Mutating an antibody Fv against a heavy-metal-associated domain-containing protein

The target was a heavy-metal-associated domain-containing protein from Erysipelotrichaceae.

Target sequence: MKKILQLRGMMCSCCEVRVANCLRNVPGVSDAGADFHTNQAWIMCIPETSEADLKEAVRQAGYELISIKDPVFH

Starting Fv, with VH and VL each numbered sequentially: VH: EVQLVQSGAEVKKPGESLKISCRGSGYILKDLLIGWVRQMPGKGLEWMGIINLNKGKTRYSPSFQGQVTISADKSINTAYLQWSSLKASDTAMYYCARIDFYYIDLSFVLLYWGQGTLVTVSS VL: DIQMTQSPSSLSASVGDRVTITCRASQSIGNFLNWYQQKPGKTPKLLIYAASRLQSGVPSRFSGSGSGTDFTLTISSLQPEDFATYYCQQDFQPSEMSFGQGTKVEIK

The predicted pose of the binder on its target:
Amino acid sequence: MKKILQLRGMMCSCCEVRVANCLRNVPGVSDAGADFHTNQAWIMCIPETSEADLKEAVRQAGYELISIKDPVFH
Amino acid sequence: EVQLVQSGAEVKKPGESLKISCRGSGYILKDLLIGWVRQMPGKGLEWMGIINLNKGKTRYSPSFQGQVTISADKSINTAYLQWSSLKASDTAMYYCARIDFYYIDLSFVLLYWGQGTLVTVSS
Amino acid sequence: DIQMTQSPSSLSASVGDRVTITCRASQSIGNFLNWYQQKPGKTPKLLIYAASRLQSGVPSRFSGSGSGTDFTLTISSLQPEDFATYYCQQDFQPSEMSFGQGTKVEIK
């Protein structure tokens, strides 16, 4: 399943690399990416993926997790 | 070769405005980050703030928020630091530095520094 | 903001001495800590990044250790060219970096 993470603190594409790398190491996450223009990340994960683990991973990358949402379709 | 060339030394009086520059040359990454660092006479290095040169996005150290303005002219790969009203306590060496990223370690490092701009503010 | 506190503020040492400088962060920063050397009238030079990784061209007598809040720079055998001021700097928050106040290493 896919989830959208609203973050705070990214300023550049190098910040995206930190965020994605840390999120990919969370148990249950198979893929991740980020966009510093919107300060959002996306993850591909299993339903059992811990939100606390996601929050801690983002914090350890030097950023802040604000909220988690399902993707909006166009 | 990456080089950062800063504008020359300045001698100013309190209350005057000032804008100093930092021009980059050599290979330019698509997300060029420039930081500004103050060093008061005989003192340590102080982080002032950062700009993404291509996007104009800035962040200031809390100690410098509202005290200076960081800006850029992307067309000439130049970052600026400016004061609207200088104080004697602004007397310092001001460095710009390019922030580089090491992809394996995910580290942001200050590898390339400008030569510094000495600003002297006295009556 | 993340405050970086170095200890000692200065030290006197002789050539050949083992020198240890510490840096403490006000919150956990993982291994996102860099060390710089600055000689009088010169720009700072990167020595160590990611707490323990030696920058290319830096002599192997320099080493770094630590993670979280407590970090150490060690010079195993001090050389004449090592008399300088050393700064730690966190890149944990790359938009709000900060330096320690510096440690001056002087000839005894």

All structures and binding effects were computed, and none was measured.

The VL F92H mutant, in CDR-L3, was predicted to be beneficial. F92 had packed against target Q60 and G62. Histidine kept the G62 contact and the main-chain hydrogen bond to target R18, and added hydrogen bonds to the backbone of target R59 and Q60. VL S28 also bonded to that arginine at 59. A polar ring probably suited the exposed backbone at this helix end, and the mutant became the parent.

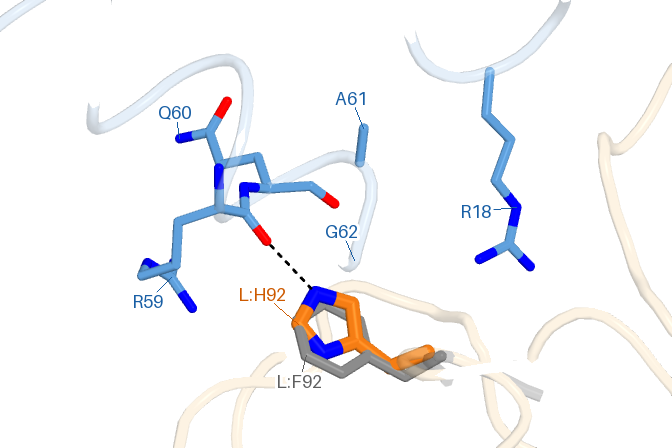
VL F92H near target R18 and R59 to G62, with the old side chain gray, the new one orange and target residues blue. Here and below, any dashes link polar atoms that lie close in one sampled model; the text counts only contacts that most of the models share.

In this binder, VL S95Q did not appreciably alter predicted binding. Serine had touched only target M11, whereas glutamine also reached target G9 and Y63 and hydrogen-bonded to the G62 backbone. The cost of ordering a flexible polar side chain may have offset these additions. The parent was retained.

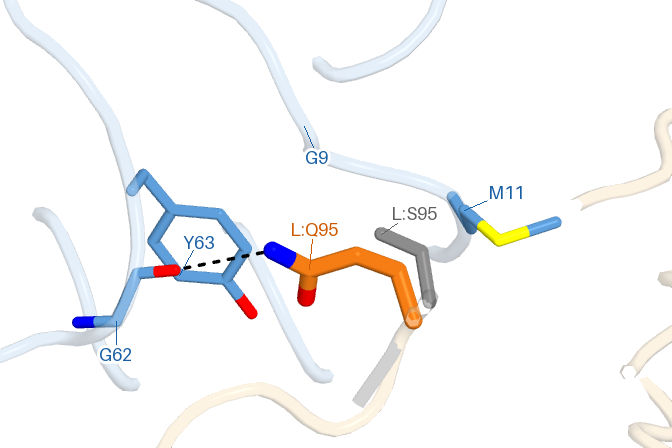
VL S95Q with target G9, M11, G62 and Y63.

The double mutant VH N52Y and F101I was expected to bind much less strongly than the parent. In CDR-H2, tyrosine traded the hydrogen bond from N52 to the target M11 backbone for packing on target F36. In CDR-H3, isoleucine still met target C14. The lost bond was a plausible cause, although the two mutations could not be separated.

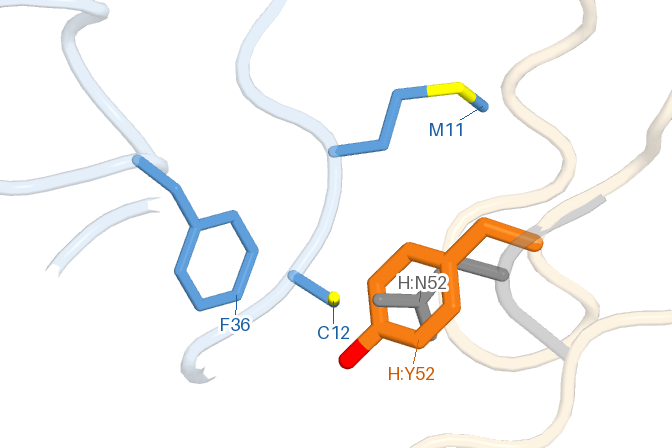
VH N52Y with target M11, C12 and F36.

Predicted affinity after VL D91F was far lower. D91 had held target R18 through both a salt bridge and a main-chain hydrogen bond, while phenylalanine only grazed it. New contacts from VL Q93 and P94 did not compensate, which suggested that the arginine needed its negatively charged partner.

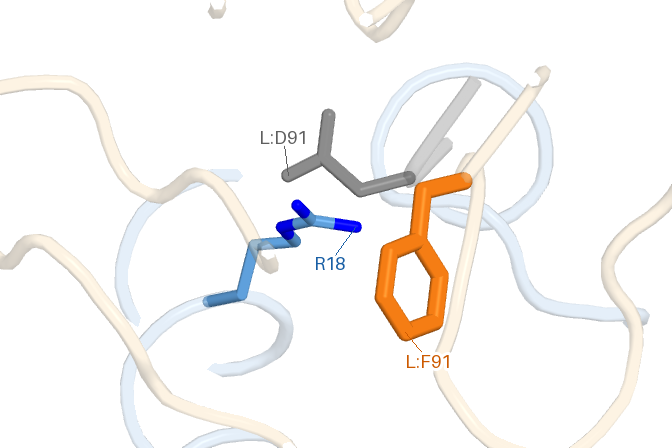
VL D91F with target R18.

VL H92V was judged strongly detrimental in the predictions. Valine preserved the main-chain bond to target R18 but lost the bonds to the target R59 and Q60 backbone and the packing on G62. Being short and nonpolar, it apparently supplied neither the reach of a ring nor the hydrogen bonding of histidine.

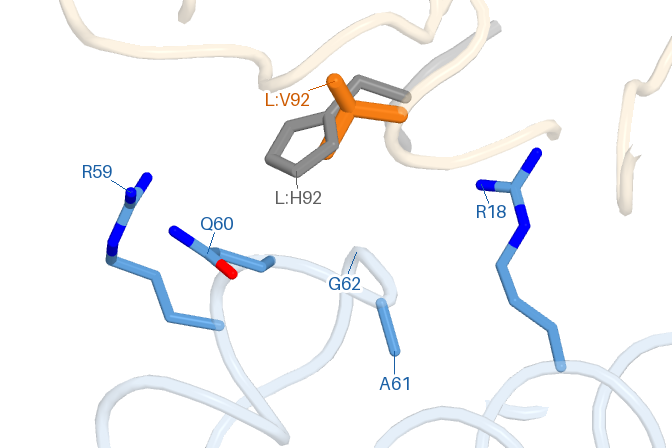
VL H92V with target R18 and R59 to G62.

Together, VH L106V and F108E sharply reduced predicted binding. In the parent, L106 had engaged target R18, and F108 had lain across target C12, C14, C15 and R18. The mutant could not be placed reliably on the target, so its contacts were unknown. A charge against the cysteine cluster may have been costly, but valine could also have contributed.

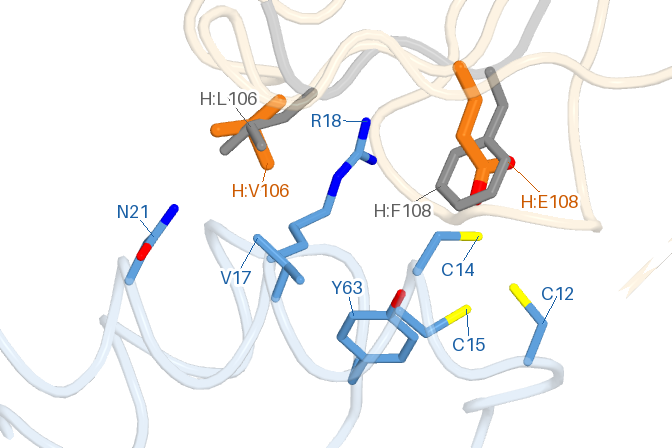
VH L106V and F108E with target C12, C14, C15, V17, R18, N21 and Y63.

The mutant combining VH L106Q and VL P94V appeared, in the model, to bind more strongly than the parent. Glutamine kept leucine's packing and main-chain bond with target R18 and added a hydrogen bond to target N21. At VL 94, proline had touched target Y63, whereas valine met target M11, a good match for a small hydrophobic group. Either change might have helped, and both entered the new parent.

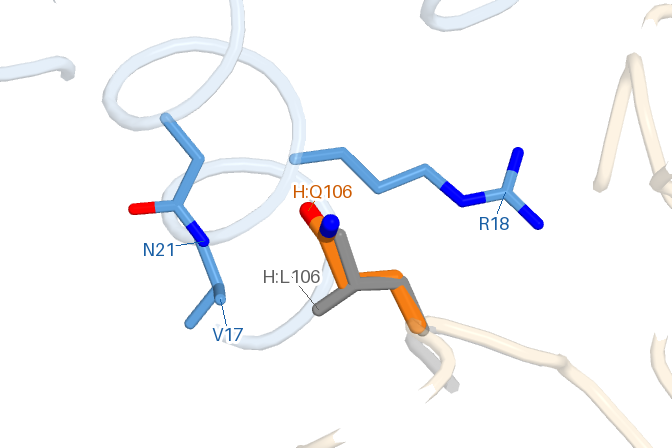
VH L106Q with target V17, R18 and N21.

With VH N52K and VL V94M, computed affinity came out lower. Lysine lost the bond to the target M11 backbone, and methionine packed on target C12 instead of M11. Nearby, VH K55 and K57 lost packing contacts too. As with tyrosine at VH 52, a longer residue may have upset the fit of CDR-H2, though again a second mutation shared the blame.

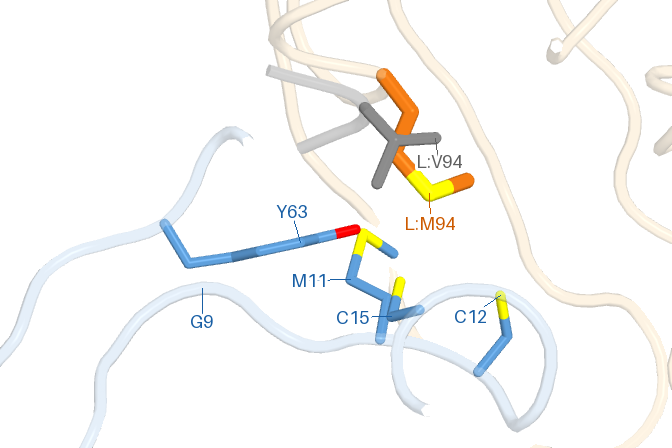
VL V94M with target G9, M11, C12, C15 and Y63.

The verdict on VH L33F with VL S95K was a large predicted loss. Phenylalanine in CDR-H1 touched target M11 and C12 as leucine had, while lysine made less contact with M11 than serine. VH N52 and K57 lost their hydrogen bonds to the target backbone. The rigid ring may have crowded this loop, or the added charge may have been unwelcome.

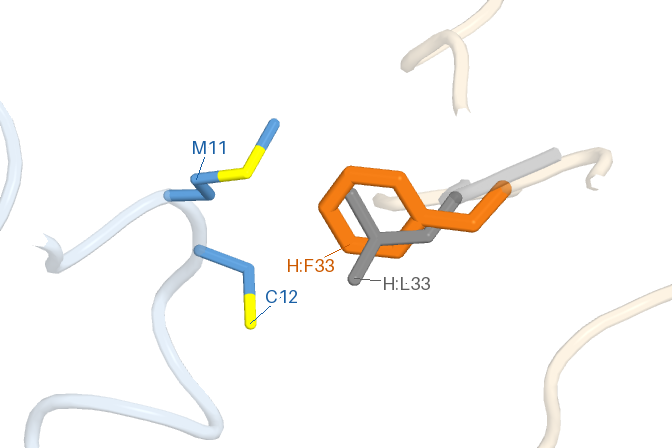
VH L33F with target M11 and C12.

Introducing VH D31G and VL F32I greatly weakened modelled binding. D31 had only brushed target S13 and F36 in this parent, and glycine made no lasting contact. Isoleucine in CDR-L1 still packed on target R18, but VL H92 lost a bond it had been making to the target G62 backbone. These modest changes did not readily explain so large a drop.

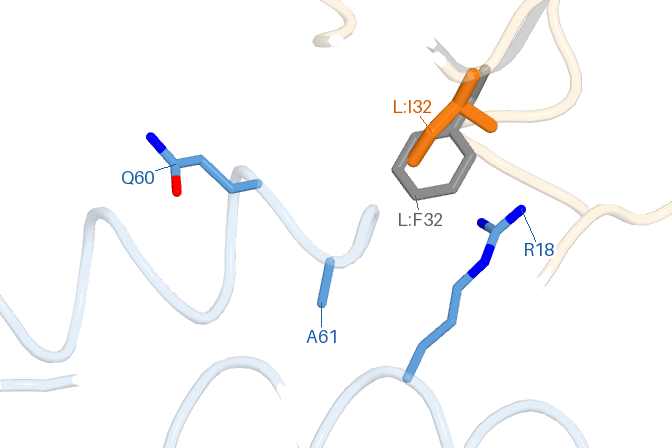
VL F32I with target R18, Q60 and A61.

The VL F32W mutant was predicted to bind less strongly than the parent. Tryptophan kept the packing on target R18 and also reached target A61, so lost contacts did not account for the result. Phenylalanine may simply have been the better size for the space beside the arginine.

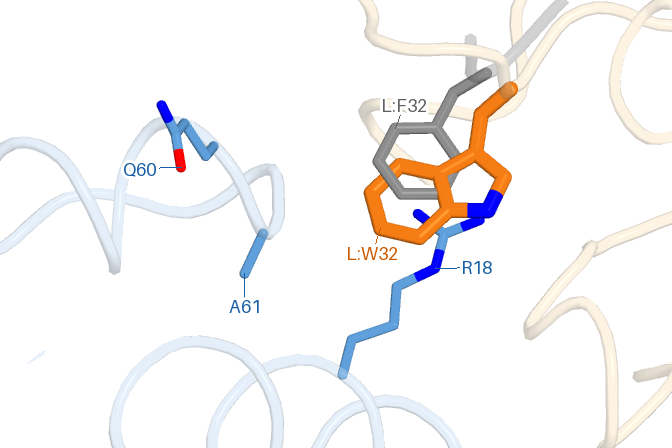
VL F32W with target R18, Q60 and A61.

Expected affinity following VH L33M was essentially unchanged. Methionine covered target M11 and C12 just as leucine did, suggesting that either aliphatic side chain could fill this spot. The parent kept leucine.

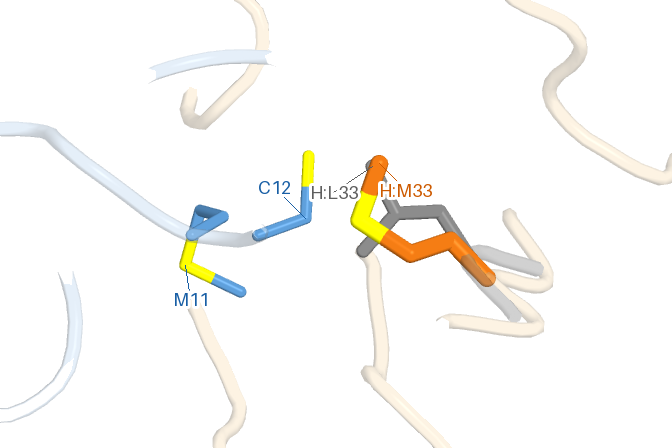
VH L33M with target M11 and C12.

VH F101Y was computed to be highly detrimental. Phenylalanine had packed along the target helix at C14, V17 and R18, but tyrosine retained only C14, and VH Y103 lost its contact with target V17. The added hydroxyl probably kept the ring from settling against this surface.

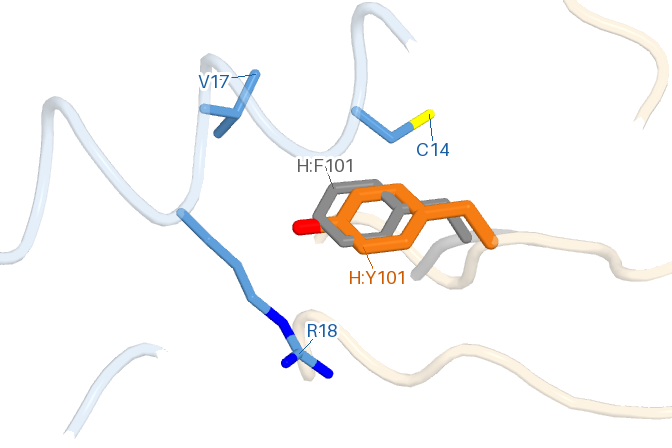
VH F101Y with target C14, V17 and R18.

Reverting with VH Q106L left predicted binding about the same, and glutamine stayed in the parent. Leucine made the same contacts with target R18 and packed on target N21 instead of hydrogen-bonding to it. That bond therefore seemed dispensable, which pointed to VL P94V as the likelier source of the earlier joint gain.

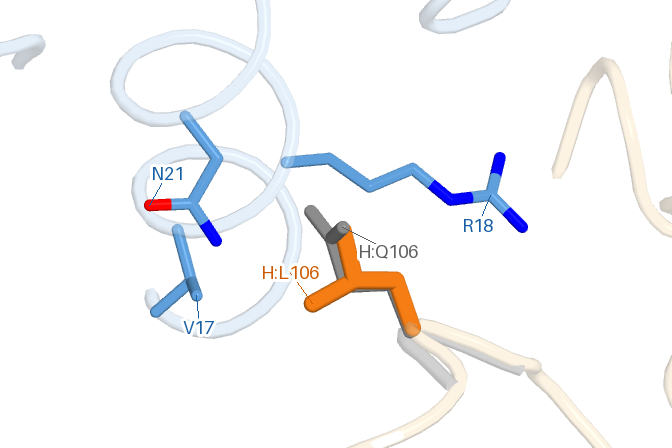
VH Q106L with target V17, R18 and N21.

The VH D31L and Y103I mutant seemed, by prediction, to bind less strongly than the parent. Leucine did not maintain even the light touch of D31 on target S13 and F36, and isoleucine scarcely reached target V17, where tyrosine had packed. Losing the long aromatic side chain could explain the decline, but its effect was not isolated.

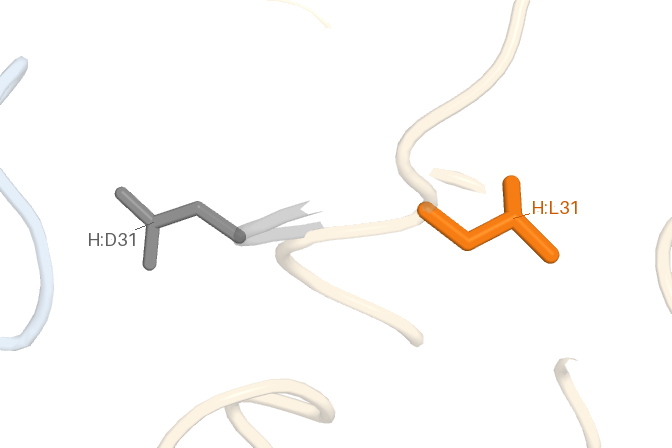
VH D31L, with the old binder laid onto the new pose and no target residue close enough to draw.

Modelled affinity after VH K55E and K57I was higher. Glutamate kept the packing on target F36 and hydrogen-bonded to target H37, which lysine had merely leaned against. Isoleucine gave up a bond to the target M10 backbone but packed on both M11 and F36. A polar partner for histidine and more hydrophobic cover were both plausible benefits, and the pair was carried forward.

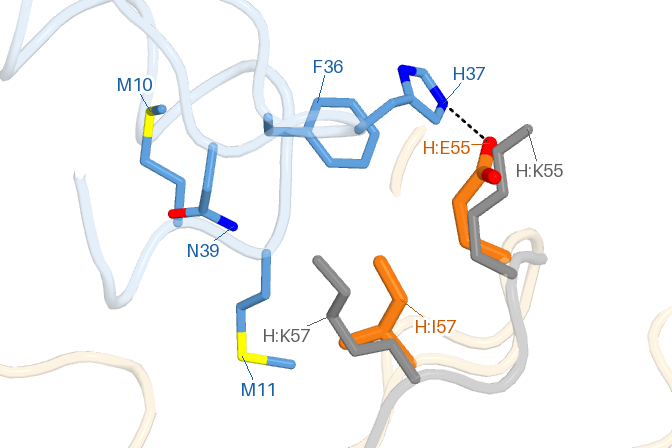
VH K55E and K57I with target M10, M11, F36, H37 and N39.

VH E55L with F101Q was predicted to be detrimental. Leucine lost the bond to target H37, and VH I57 came away from target M11 and F36. Glutamine touched target C12 and C14 and bonded to the C14 backbone, but left V17 and R18. New polar contacts apparently did not make up for the combined losses, and the parent stood.

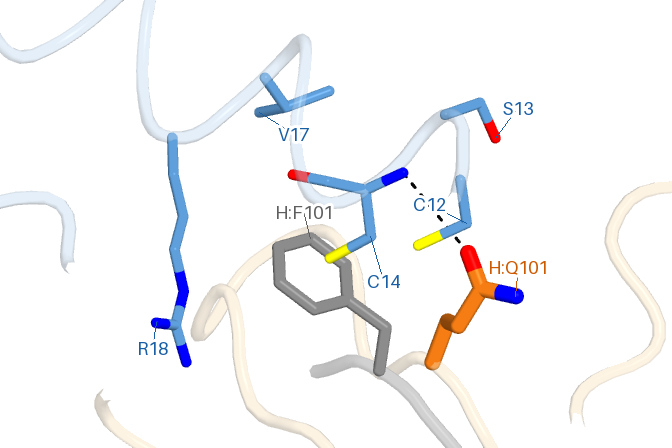
VH F101Q with target C12, S13, C14, V17 and R18.

The best design carried VH K55E, K57I and L106Q with VL F92H and P94V. It had a confidently modelled interface and was predicted to bind far better than the starting Fv.

Final sequence: VH: EVQLVQSGAEVKKPGESLKISCRGSGYILKDLLIGWVRQMPGKGLEWMGIINLNEGITRYSPSFQGQVTISADKSINTAYLQWSSLKASDTAMYYCARIDFYYIDQSFVLLYWGQGTLVTVSS VL: DIQMTQSPSSLSASVGDRVTITCRASQSIGNFLNWYQQKPGKTPKLLIYAASRLQSGVPSRFSGSGSGTDFTLTISSLQPEDFATYYCQQDHQVSEMSFGQGTKVEIK

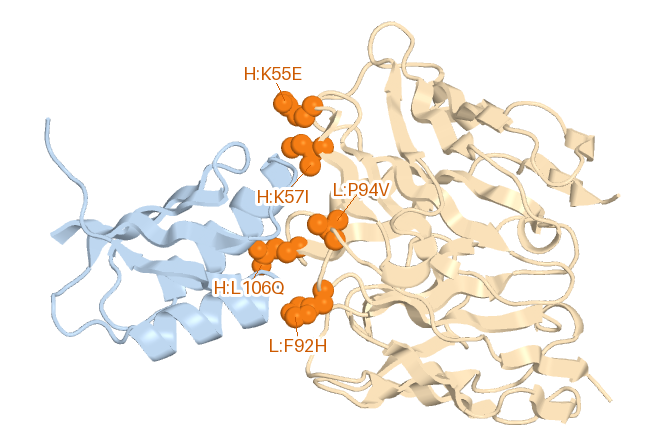
The final complex, with the target pale blue, the binder pale orange and side chains that differ from the start as orange spheres.

Overall, the predictions favored surrounding target R18 with an acid at VL 91 and phenylalanines at VL 32, VH 101 and VH 108, the last also covering the target cysteines. At the helix end formed by target R59 to G62, they favored histidine at VL 92, a ring able to hydrogen-bond to backbone.

Around target M11 and C12, the preferred side chains were aliphatic: leucine or methionine at VH 33, isoleucine at VH 57 and valine at VL 94. Short, polar VH N52 bonded to the backbone there. VH E55 partnered target H37, VH D31 bonded to target S13 in the final model, and VH Y103 covered target V17. Support for most of these came from paired mutations and was less certain. VH 106 accepted leucine or glutamine, and VL 95 serine or glutamine.

The clearest things to avoid were a hydrophobic replacement for the acid at VL 91, a small nonpolar residue at VL 92, a hydroxyl on the ring at VH 101 and a larger ring at VL 32. Longer residues at VH 52 and a charge at VH 108 were also suspect. Extra contacts alone did not reliably improve predicted binding.